Mutating an antibody Fv against UDP-N-acetylmuramate–L-alanine ligase

The target was UDP-N-acetylmuramate–L-alanine ligase from Micrococcales, an enzyme of bacterial cell wall synthesis, and the sequence used may be just one domain of it. The site was a patch of loops and helices rich in histidines, charged groups and aromatic rings. All structures and changes in binding described here were predicted, and none was measured.

Target sequence: MRVVDDYAHHPTEIDAVLAAARDAVGPGRVVACFQPHLYSRTRDFAPAFGRALAAADEVVLMDIYGAREEPMPGVTTALIGDVTATVLGADRVHAVHSHRAAAETLAALARPGDIVLTIGAGDVTTVGPQVVDALAGTSH

Starting Fv: VH: QVQLQESGPGLVKPSETLSLTCAVSGYSISGRSNWGWIRQPPGKGLEWIGSIYGGVRTYYNPSLKSRVTISVDTSKNQFSLKLSSVTAADTAVYYCAGSDDLDFDFDNWGQGTLVTVSS VL: QSVLTQPPSVSAAPGQKVTISCSGSSSSKDYSSVSWYQQLPGTAPKKLIYDNNKRESGIPDRFSGSKSGTSATLGITGLQTGDEADYYCGTEDISGTSVFGGGTKLEIK

Co-folded model of the target and the binder:
Amino acid sequence: MRVVDDYAHHPTEIDAVLAAARDAVGPGRVVACFQPHLYSRTRDFAPAFGRALAAADEVVLMDIYGAREEPMPGVTTALIGDVTATVLGADRVHAVHSHRAAAETLAALARPGDIVLTIGAGDVTTVGPQVVDALAGTSH
Amino acid sequence: QVQLQESGPGLVKPSETLSLTCAVSGYSISGRSNWGWIRQPPGKGLEWIGSIYGGVRTYYNPSLKSRVTISVDTSKNQFSLKLSSVTAADTAVYYCAGSDDLDFDFDNWGQGTLVTVSS
Amino acid sequence: QSVLTQPPSVSAAPGQKVTISCSGSSSSKDYSSVSWYQQLPGTAPKKLIYDNNKRESGIPDRFSGSKSGTSATLGITGLQTGDEADYYCGTEDISGTSVFGGGTKLEIK
């Protein structure tokens, strides 16, 4: 299992990252964790984000990283996840609300030979090491 | 106060490389920011050349992409533009600009520097 | 490669109001929010409006913005001679490409 961090925060970049991961993973799966950057970008590009993420086998969505923006009513990752679920099915799309929940969910989903991607320009970059810790913490 | 200042040669010969540097003060260039280059030919509109987000991800205007490189020097708190194979059409005022939060819109602009491409 | 269309110029008298349009092409549907910039003669651009309709700090409320679909509008009321400038809209597309409109020259007559 490989854990790879990528700074992608526009839909076309996610397309490219997932295509590269698909090529690199061989017979394994691509498990993608995405933290959207900015409420306004999420609002405006949600369908394109959702379609791009459908190239993964499993998708974990973290809460929007608002940066300087205040939360916007009705703007949540459900805007993205609902689109992805139309392709992958709802059982392949997982909304989480903390870094710990993201790491635990990724650790539970990943299999030997998979690539786990943490994608985004916010603090999602800290989740990769937490996936490793979660796997170590669950060993008997 | 964030301040940006362009520097570089004001005259470049055709087919050579235009090279500019933007010095940033009052803010760390390694932060979560968008740093961009925009040009304006005399009497014409603004044209976005490219940006570097968070010091790691570059985006280029598709019409210029084959000729453009944007890079960051965190030790000097500067970012740079190289535009290769210039022609007279590349004569413009060149601005550097920055935005907090990795947003596309530019909060802070340098004063601009005219670069003339001429034999 | 994305195109934002603005009228080349508009004019009005002091104290009047004006609107400046910014339209995306019909083939480019996935633009983000619109920002507006003022460029006074001989100066760098200055951001006025972001996220379609929010004013930057220090921008007077006689400047306003709106967006509907792929079309955006900058409104300026109570025109002053100091408002004579070029005005640009800007946005980004789904690939992270930033786009400026062609610019609108506001003449105060």

Binder residues carry H: for the heavy chain or L: for the light chain, while target residues have no prefix. Numbering is sequential along each chain and follows no antibody scheme.

In the starting model, CDR-H2 lay against Tyr7, His9, His10 and Glu13. CDR-H3 set H:Leu102 against Tyr7, His37 and Ala121, and gathered aspartates around Arg68. The light chain covered Pro11, Thr12 and the stretch from Arg41 to Phe45. Each design was made from the best one so far, called the template, and compared with it.

1. Modelling L:S95A suggested essentially unchanged binding. L:Ser95, in CDR-L3, rested against Thr12, and alanine did the same. The hydroxyl therefore seemed to add little to this contact. The starting Fv remained the template.

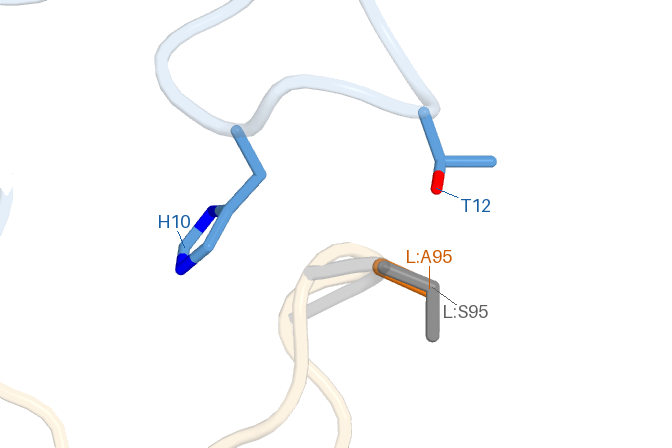
L:S95A beside His10 and Thr12, with the old side chain in gray, the new one in orange and target residues in blue. Only one of the repeated predictions is pictured each time, with dashes for its possible hydrogen bonds; the discussion ignores those that don't recur across predictions.

2. Introduced together, H:Y53I and H:G54L were predicted to be about neutral. In CDR-H2, the ring of H:Tyr53 had lain against His9 and His10, whereas isoleucine only grazed His9. H:Gly54 had brushed Tyr7, and leucine found no lasting partner. H:Arg32 also let go of Tyr65 and H:Arg57 of Tyr7, while L:Ser95 gained a hydrogen bond to Thr12. The contacts do not explain why these losses cost so little. Neither mutation was kept.

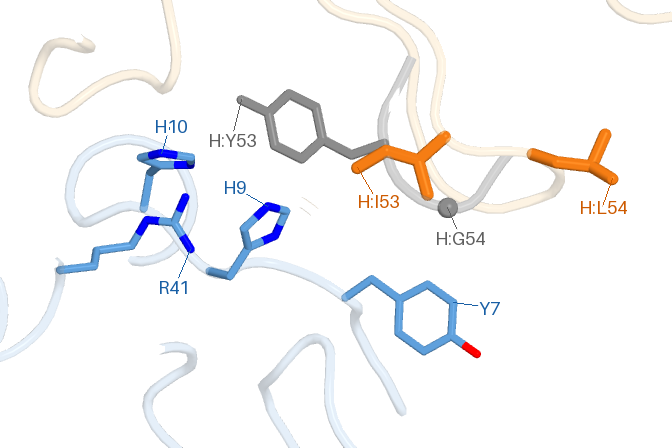
H:Y53I and H:G54L with Tyr7, His9, His10 and Arg41.

3. The design carrying H:D107S and L:I94F was expected to bind less tightly than the template. Serine gave up the salt bridge from H:Asp107, in CDR-H3, to Arg68, although H:Asp100 formed one in its place. H:Asp101 no longer packed against Arg68, and H:Arg32 traded its hydrogen bond to Tyr65 for one to His37. In CDR-L3, phenylalanine preserved the isoleucine's packing on Pro11 and Phe45 and its backbone hydrogen bonds to Thr12. Either the lost charge or the larger ring could have been responsible, and both mutations were dropped.

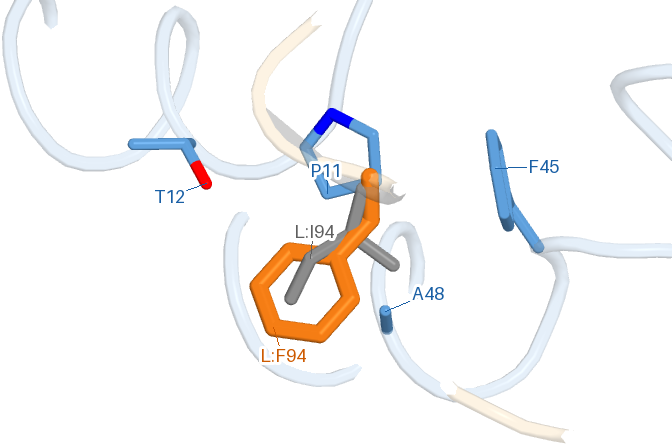
L:I94F with Pro11, Thr12, Phe45 and Ala48.

4. As a variant of the template, H:D107Y with L:G96T was a much weaker predicted binder. Tyrosine hardly reached Arg68, so that salt bridge was again lost. L:Gly96, in CDR-L3, had only skimmed His10, while threonine packed against His10 and Glu13 and hydrogen-bonded to Glu13. However, H:Tyr59 lost its hydrogen bond to His10 and H:Arg32 came away from Tyr65. The threonine may have intruded where the two chains meet the target, but its effect could not be separated from the missing aspartate. The template stood.

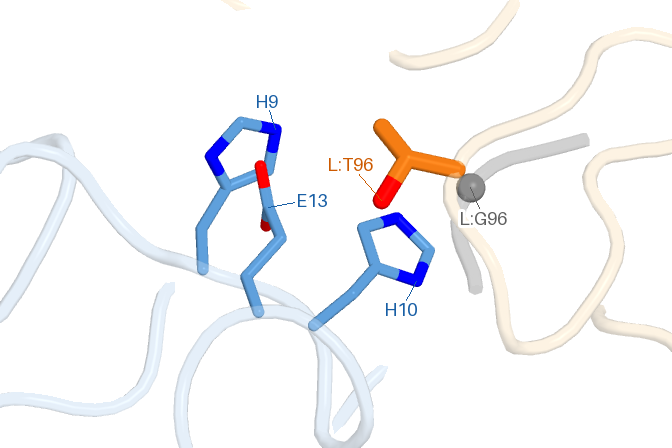
L:G96T with His9, His10 and Glu13.

5. Modelling H:L102S with L:G96N suggested poorer binding. H:Leu102 had supplied a hydrophobic contact with Tyr7, His37 and Ala121, along with a backbone hydrogen bond to Arg41, and the small, polar serine held none of these. L:Asn96 packed on His10 and hydrogen-bonded to it, while H:Tyr59 again lost its own bond there. Other gains, including a salt bridge from H:Asp103 to Arg41, did not compensate. Removing the leucine was a plausible cause, though the asparagine may have contributed. Neither was retained.

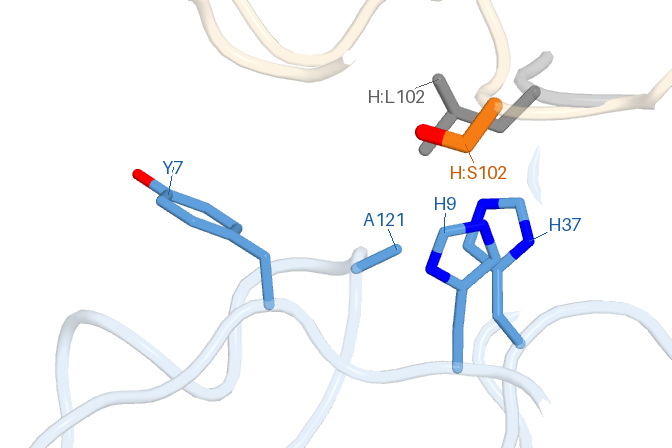
H:L102S with Tyr7, His9, His37 and Ala121.

6. The pair L:S32T and L:S95T was a large setback for predicted binding. L:Ser32, in CDR-L1, had hydrogen-bonded to Asp44 and packed against Phe45. Threonine kept the bond but leaned on Asp44 instead of Phe45. L:Asp51 now lay close to the like-charged Asp44, and H:Asp103 lost touch with Leu38. L:Thr95 sat on Thr12 as serine had. The shifts hinted that a branched side chain fitted poorly at L:32, although neither mutation was tested alone. The pair was set aside.

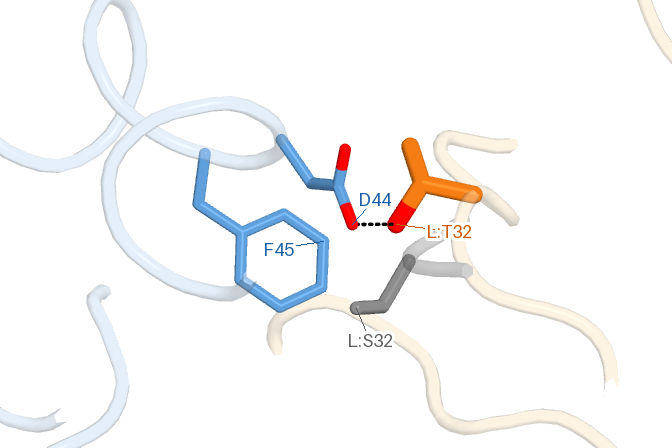
L:S32T with Asp44 and Phe45.

7. With L:G96Y, the binder was predicted to be far looser than the template. Glycine had made only a glancing contact with His10, and with tyrosine the complex could not be modelled reliably, so there were no new contacts to interpret. A large ring probably lacked room at this point in CDR-L3. The glycine stayed.

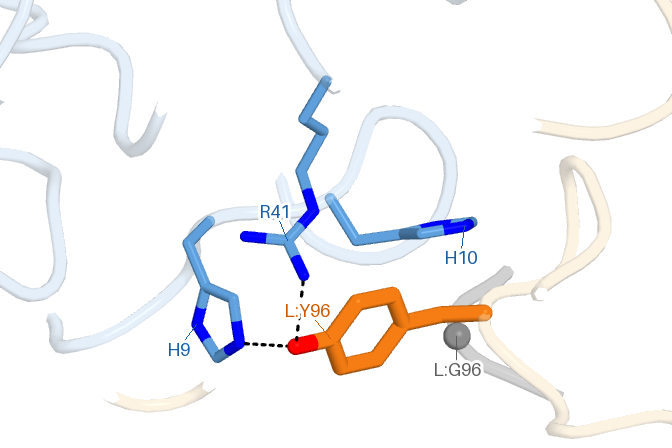
L:G96Y with His9, His10 and Arg41.

8. The L:I94W variant was a much weaker binder by prediction. Tryptophan retained the backbone hydrogen bonds to Thr12 and the contact with Phase-45 ring that isoleucine had made, but it left Pro11 and reached toward Ala48. The indole was probably too large to settle beside both Pro11 and Phe45. This agreed with the earlier phenylalanine design, and here no second mutation clouded the result. The template was unchanged.

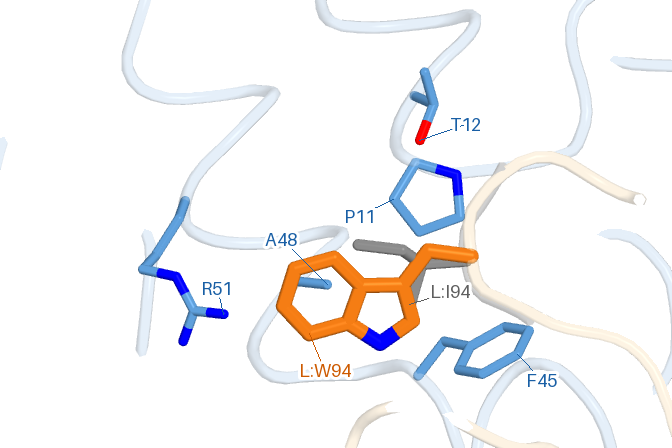
L:I94W with Pro11, Thr12, Phe45, Ala48 and Arg51.

9. Modelling L:S32G with L:I94S suggested better binding. Glycine surrendered the hydrogen bond to Asp44 and only brushed Asp44 and Phe45. L:Ser94 kept the packing on Pro11 and Phe45 and the backbone bonds to Thr12, so these did not require a large hydrophobic side chain. No new contact accounted for the gain. Trimming side chains on either side of Phe45 may have let the light chain sit more comfortably, but the credit belonged to the pair. This design became the template.

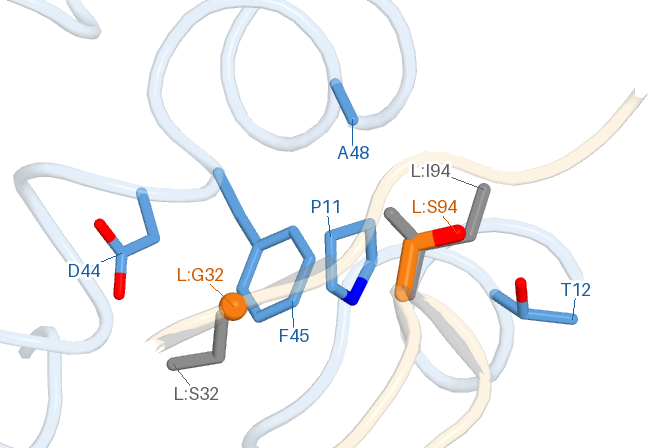
L:S32G and L:I94S with Pro11, Thr12, Asp44, Phe45 and Ala48.

10. Introduced into the new template, L:G32D was predicted to harm binding severely. Where glycine had lightly touched Asp44 and Phe45, aspartate yielded no trustworthy model of the complex. It would have added both bulk and a negative charge next to Asp44, so crowding and repulsion were reasonable explanations. The glycine was kept.

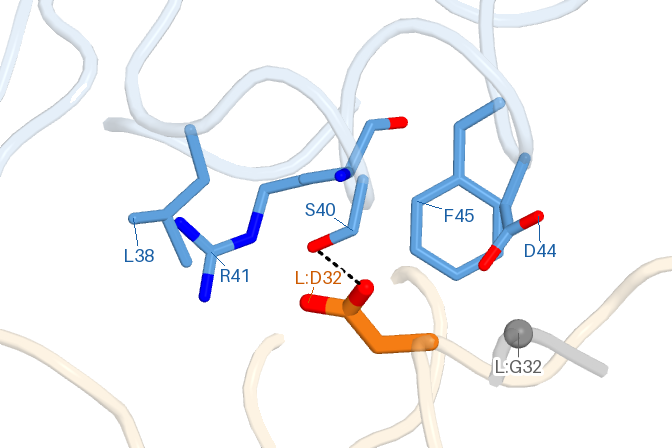
L:G32D with Leu38, Ser40, Arg41, Asp44 and Phe45.

11. Combining L:G32A and L:S94D gave a binder expected to be looser than the template. Alanine packed against Asp44 and Phe45 more fully than glycine had. Aspartate reproduced the serine's contacts with Pro11, Thr12 and Phe45, and L:Ser95 gained a hydrogen bond to Thr12. The added contacts thus gave no account of the decline. The methyl group may have crowded L:32, or the carboxylate may have been costly to place against nonpolar rings. Both were discarded.

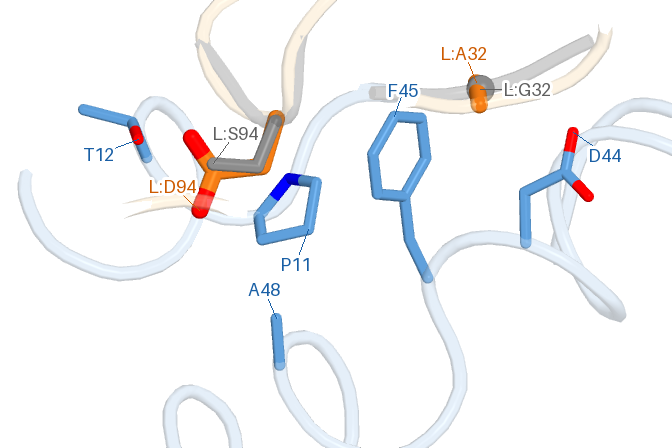
L:G32A and L:S94D with Pro11, Thr12, Asp44, Phe45 and Ala48.

12. As a variant of the template, L:G96R was a weaker predicted binder. Arginine went well beyond glycine's light touch on His10, packing on His9 and His10, hydrogen-bonding to His9 and forming a salt bridge with Glu13. It also brought its positive charge near Arg41. H:Tyr53 lost His9, H:Arg32 moved from Tyr65 to His37, and L:Asp51 came close to Asp44. Repulsion and displaced neighbours probably outweighed the new bonds. As every design with a side chain at L:96 fared worse, limited space seemed the common factor. The template stayed as it was.

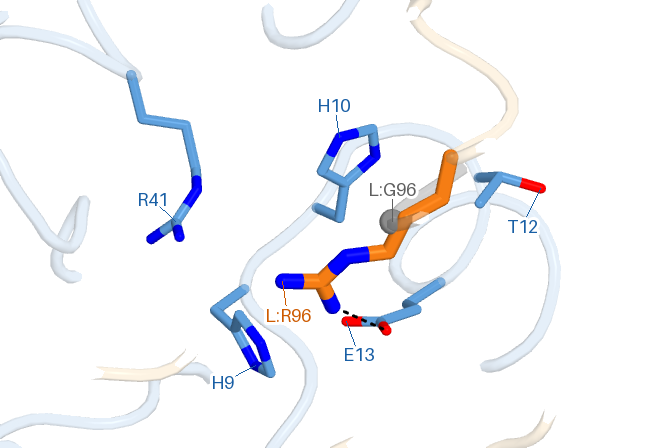
L:G96R with His9, His10, Thr12, Glu13 and Arg41.

13. Modelling L:S94N suggested about the same binding as the template. Asparagine matched serine in packing on Pro11 and Phe45 and in its backbone bonds to Thr12. H:Arg57 lost its packing on Glu13 and H:Tyr59 its hydrogen bond to His10, at no evident net cost. A modest, uncharged side chain appeared sufficient here, and serine was retained.

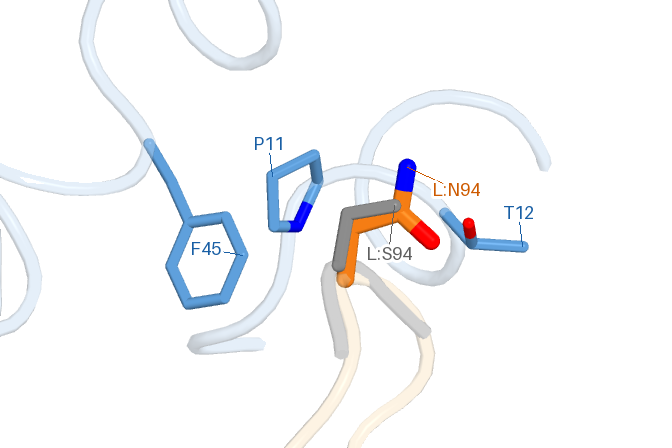
L:S94N with Pro11, Thr12 and Phe45.

14. Introduced into the template, H:Y59F was a predicted improvement. H:Tyr59, in CDR-H2, had packed on His9, His10 and Glu13 and hydrogen-bonded to the last two. Phenylalanine lost those bonds and the His10 contact but still lay against His9 and Glu13, and H:Arg32 picked up packing on Gly122. The hydroxyl may have cost more to strip of water than its bonds repaid, particularly as His10 and Glu13 had other partners in L:Glu92 and H:Arg57. This design became the template.

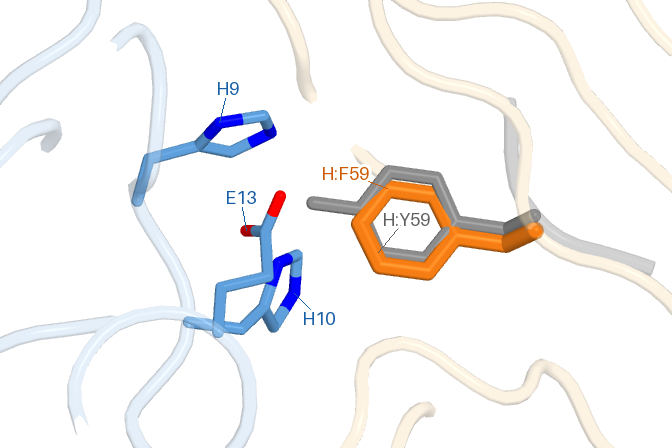
H:Y59F with His9, His10 and Glu13.

The best design overall carried L:S32G, L:I94S and H:Y59F. Its interface was modelled with confidence, and it was predicted to bind far better than the starting Fv.

Final Fv: VH: QVQLQESGPGLVKPSETLSLTCAVSGYSISGRSNWGWIRQPPGKGLEWIGSIYGGVRTFYNPSLKSRVTISVDTSKNQFSLKLSSVTAADTAVYYCAGSDDLDFDFDNWGQGTLVTVSS VL: QSVLTQPPSVSAAPGQKVTISCSGSSSSKDYGSVSWYQQLPGTAPKKLIYDNNKRESGIPDRFSGSKSGTSATLGITGLQTGDEADYYCGTEDSSGTSVFGGGTKLEIK

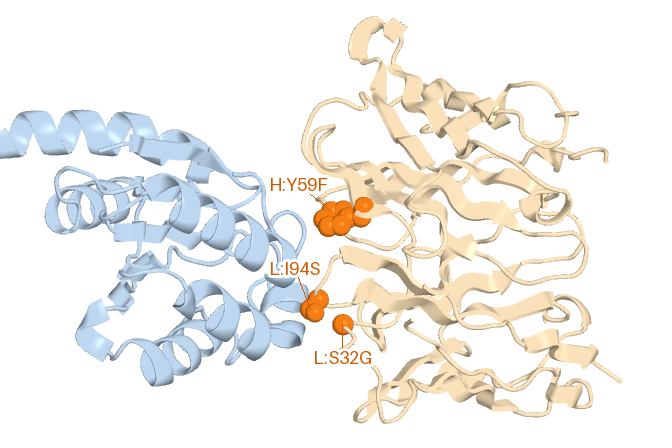
The whole final complex, with the target in pale blue, the binder in pale orange and the side chains that differ from the start as orange spheres.

Against this target, the predictions favored a binder that met the site's charges with opposite ones. H:Arg57 paired with Asp6 and Glu13, L:Glu92 with Arg41, L:Asp51 with Arg43, and H:Asp101, H:Asp103 and H:Asp107 with Arg68. Nonpolar contact came from H:Leu102 on Tyr7 and His37, and from H:Phe59 on His9 and Glu13, where the ring did better without a hydroxyl. H:Asp107 and H:Leu102 looked worth keeping, though they were changed only in pairs, and the other charged positions named here were never varied.

On the light chain, the predictions favored small residues: glycine at L:32 and L:96, and serine or asparagine at L:94, whose backbone held Thr12. L:95 accepted serine or alanine. They argued against large rings at L:94 and L:96, an acid beside Asp44 and a base beside Arg41. Extra hydrogen bonds and salt bridges were a poor guide to predicted binding, and both improvements came from making side chains smaller.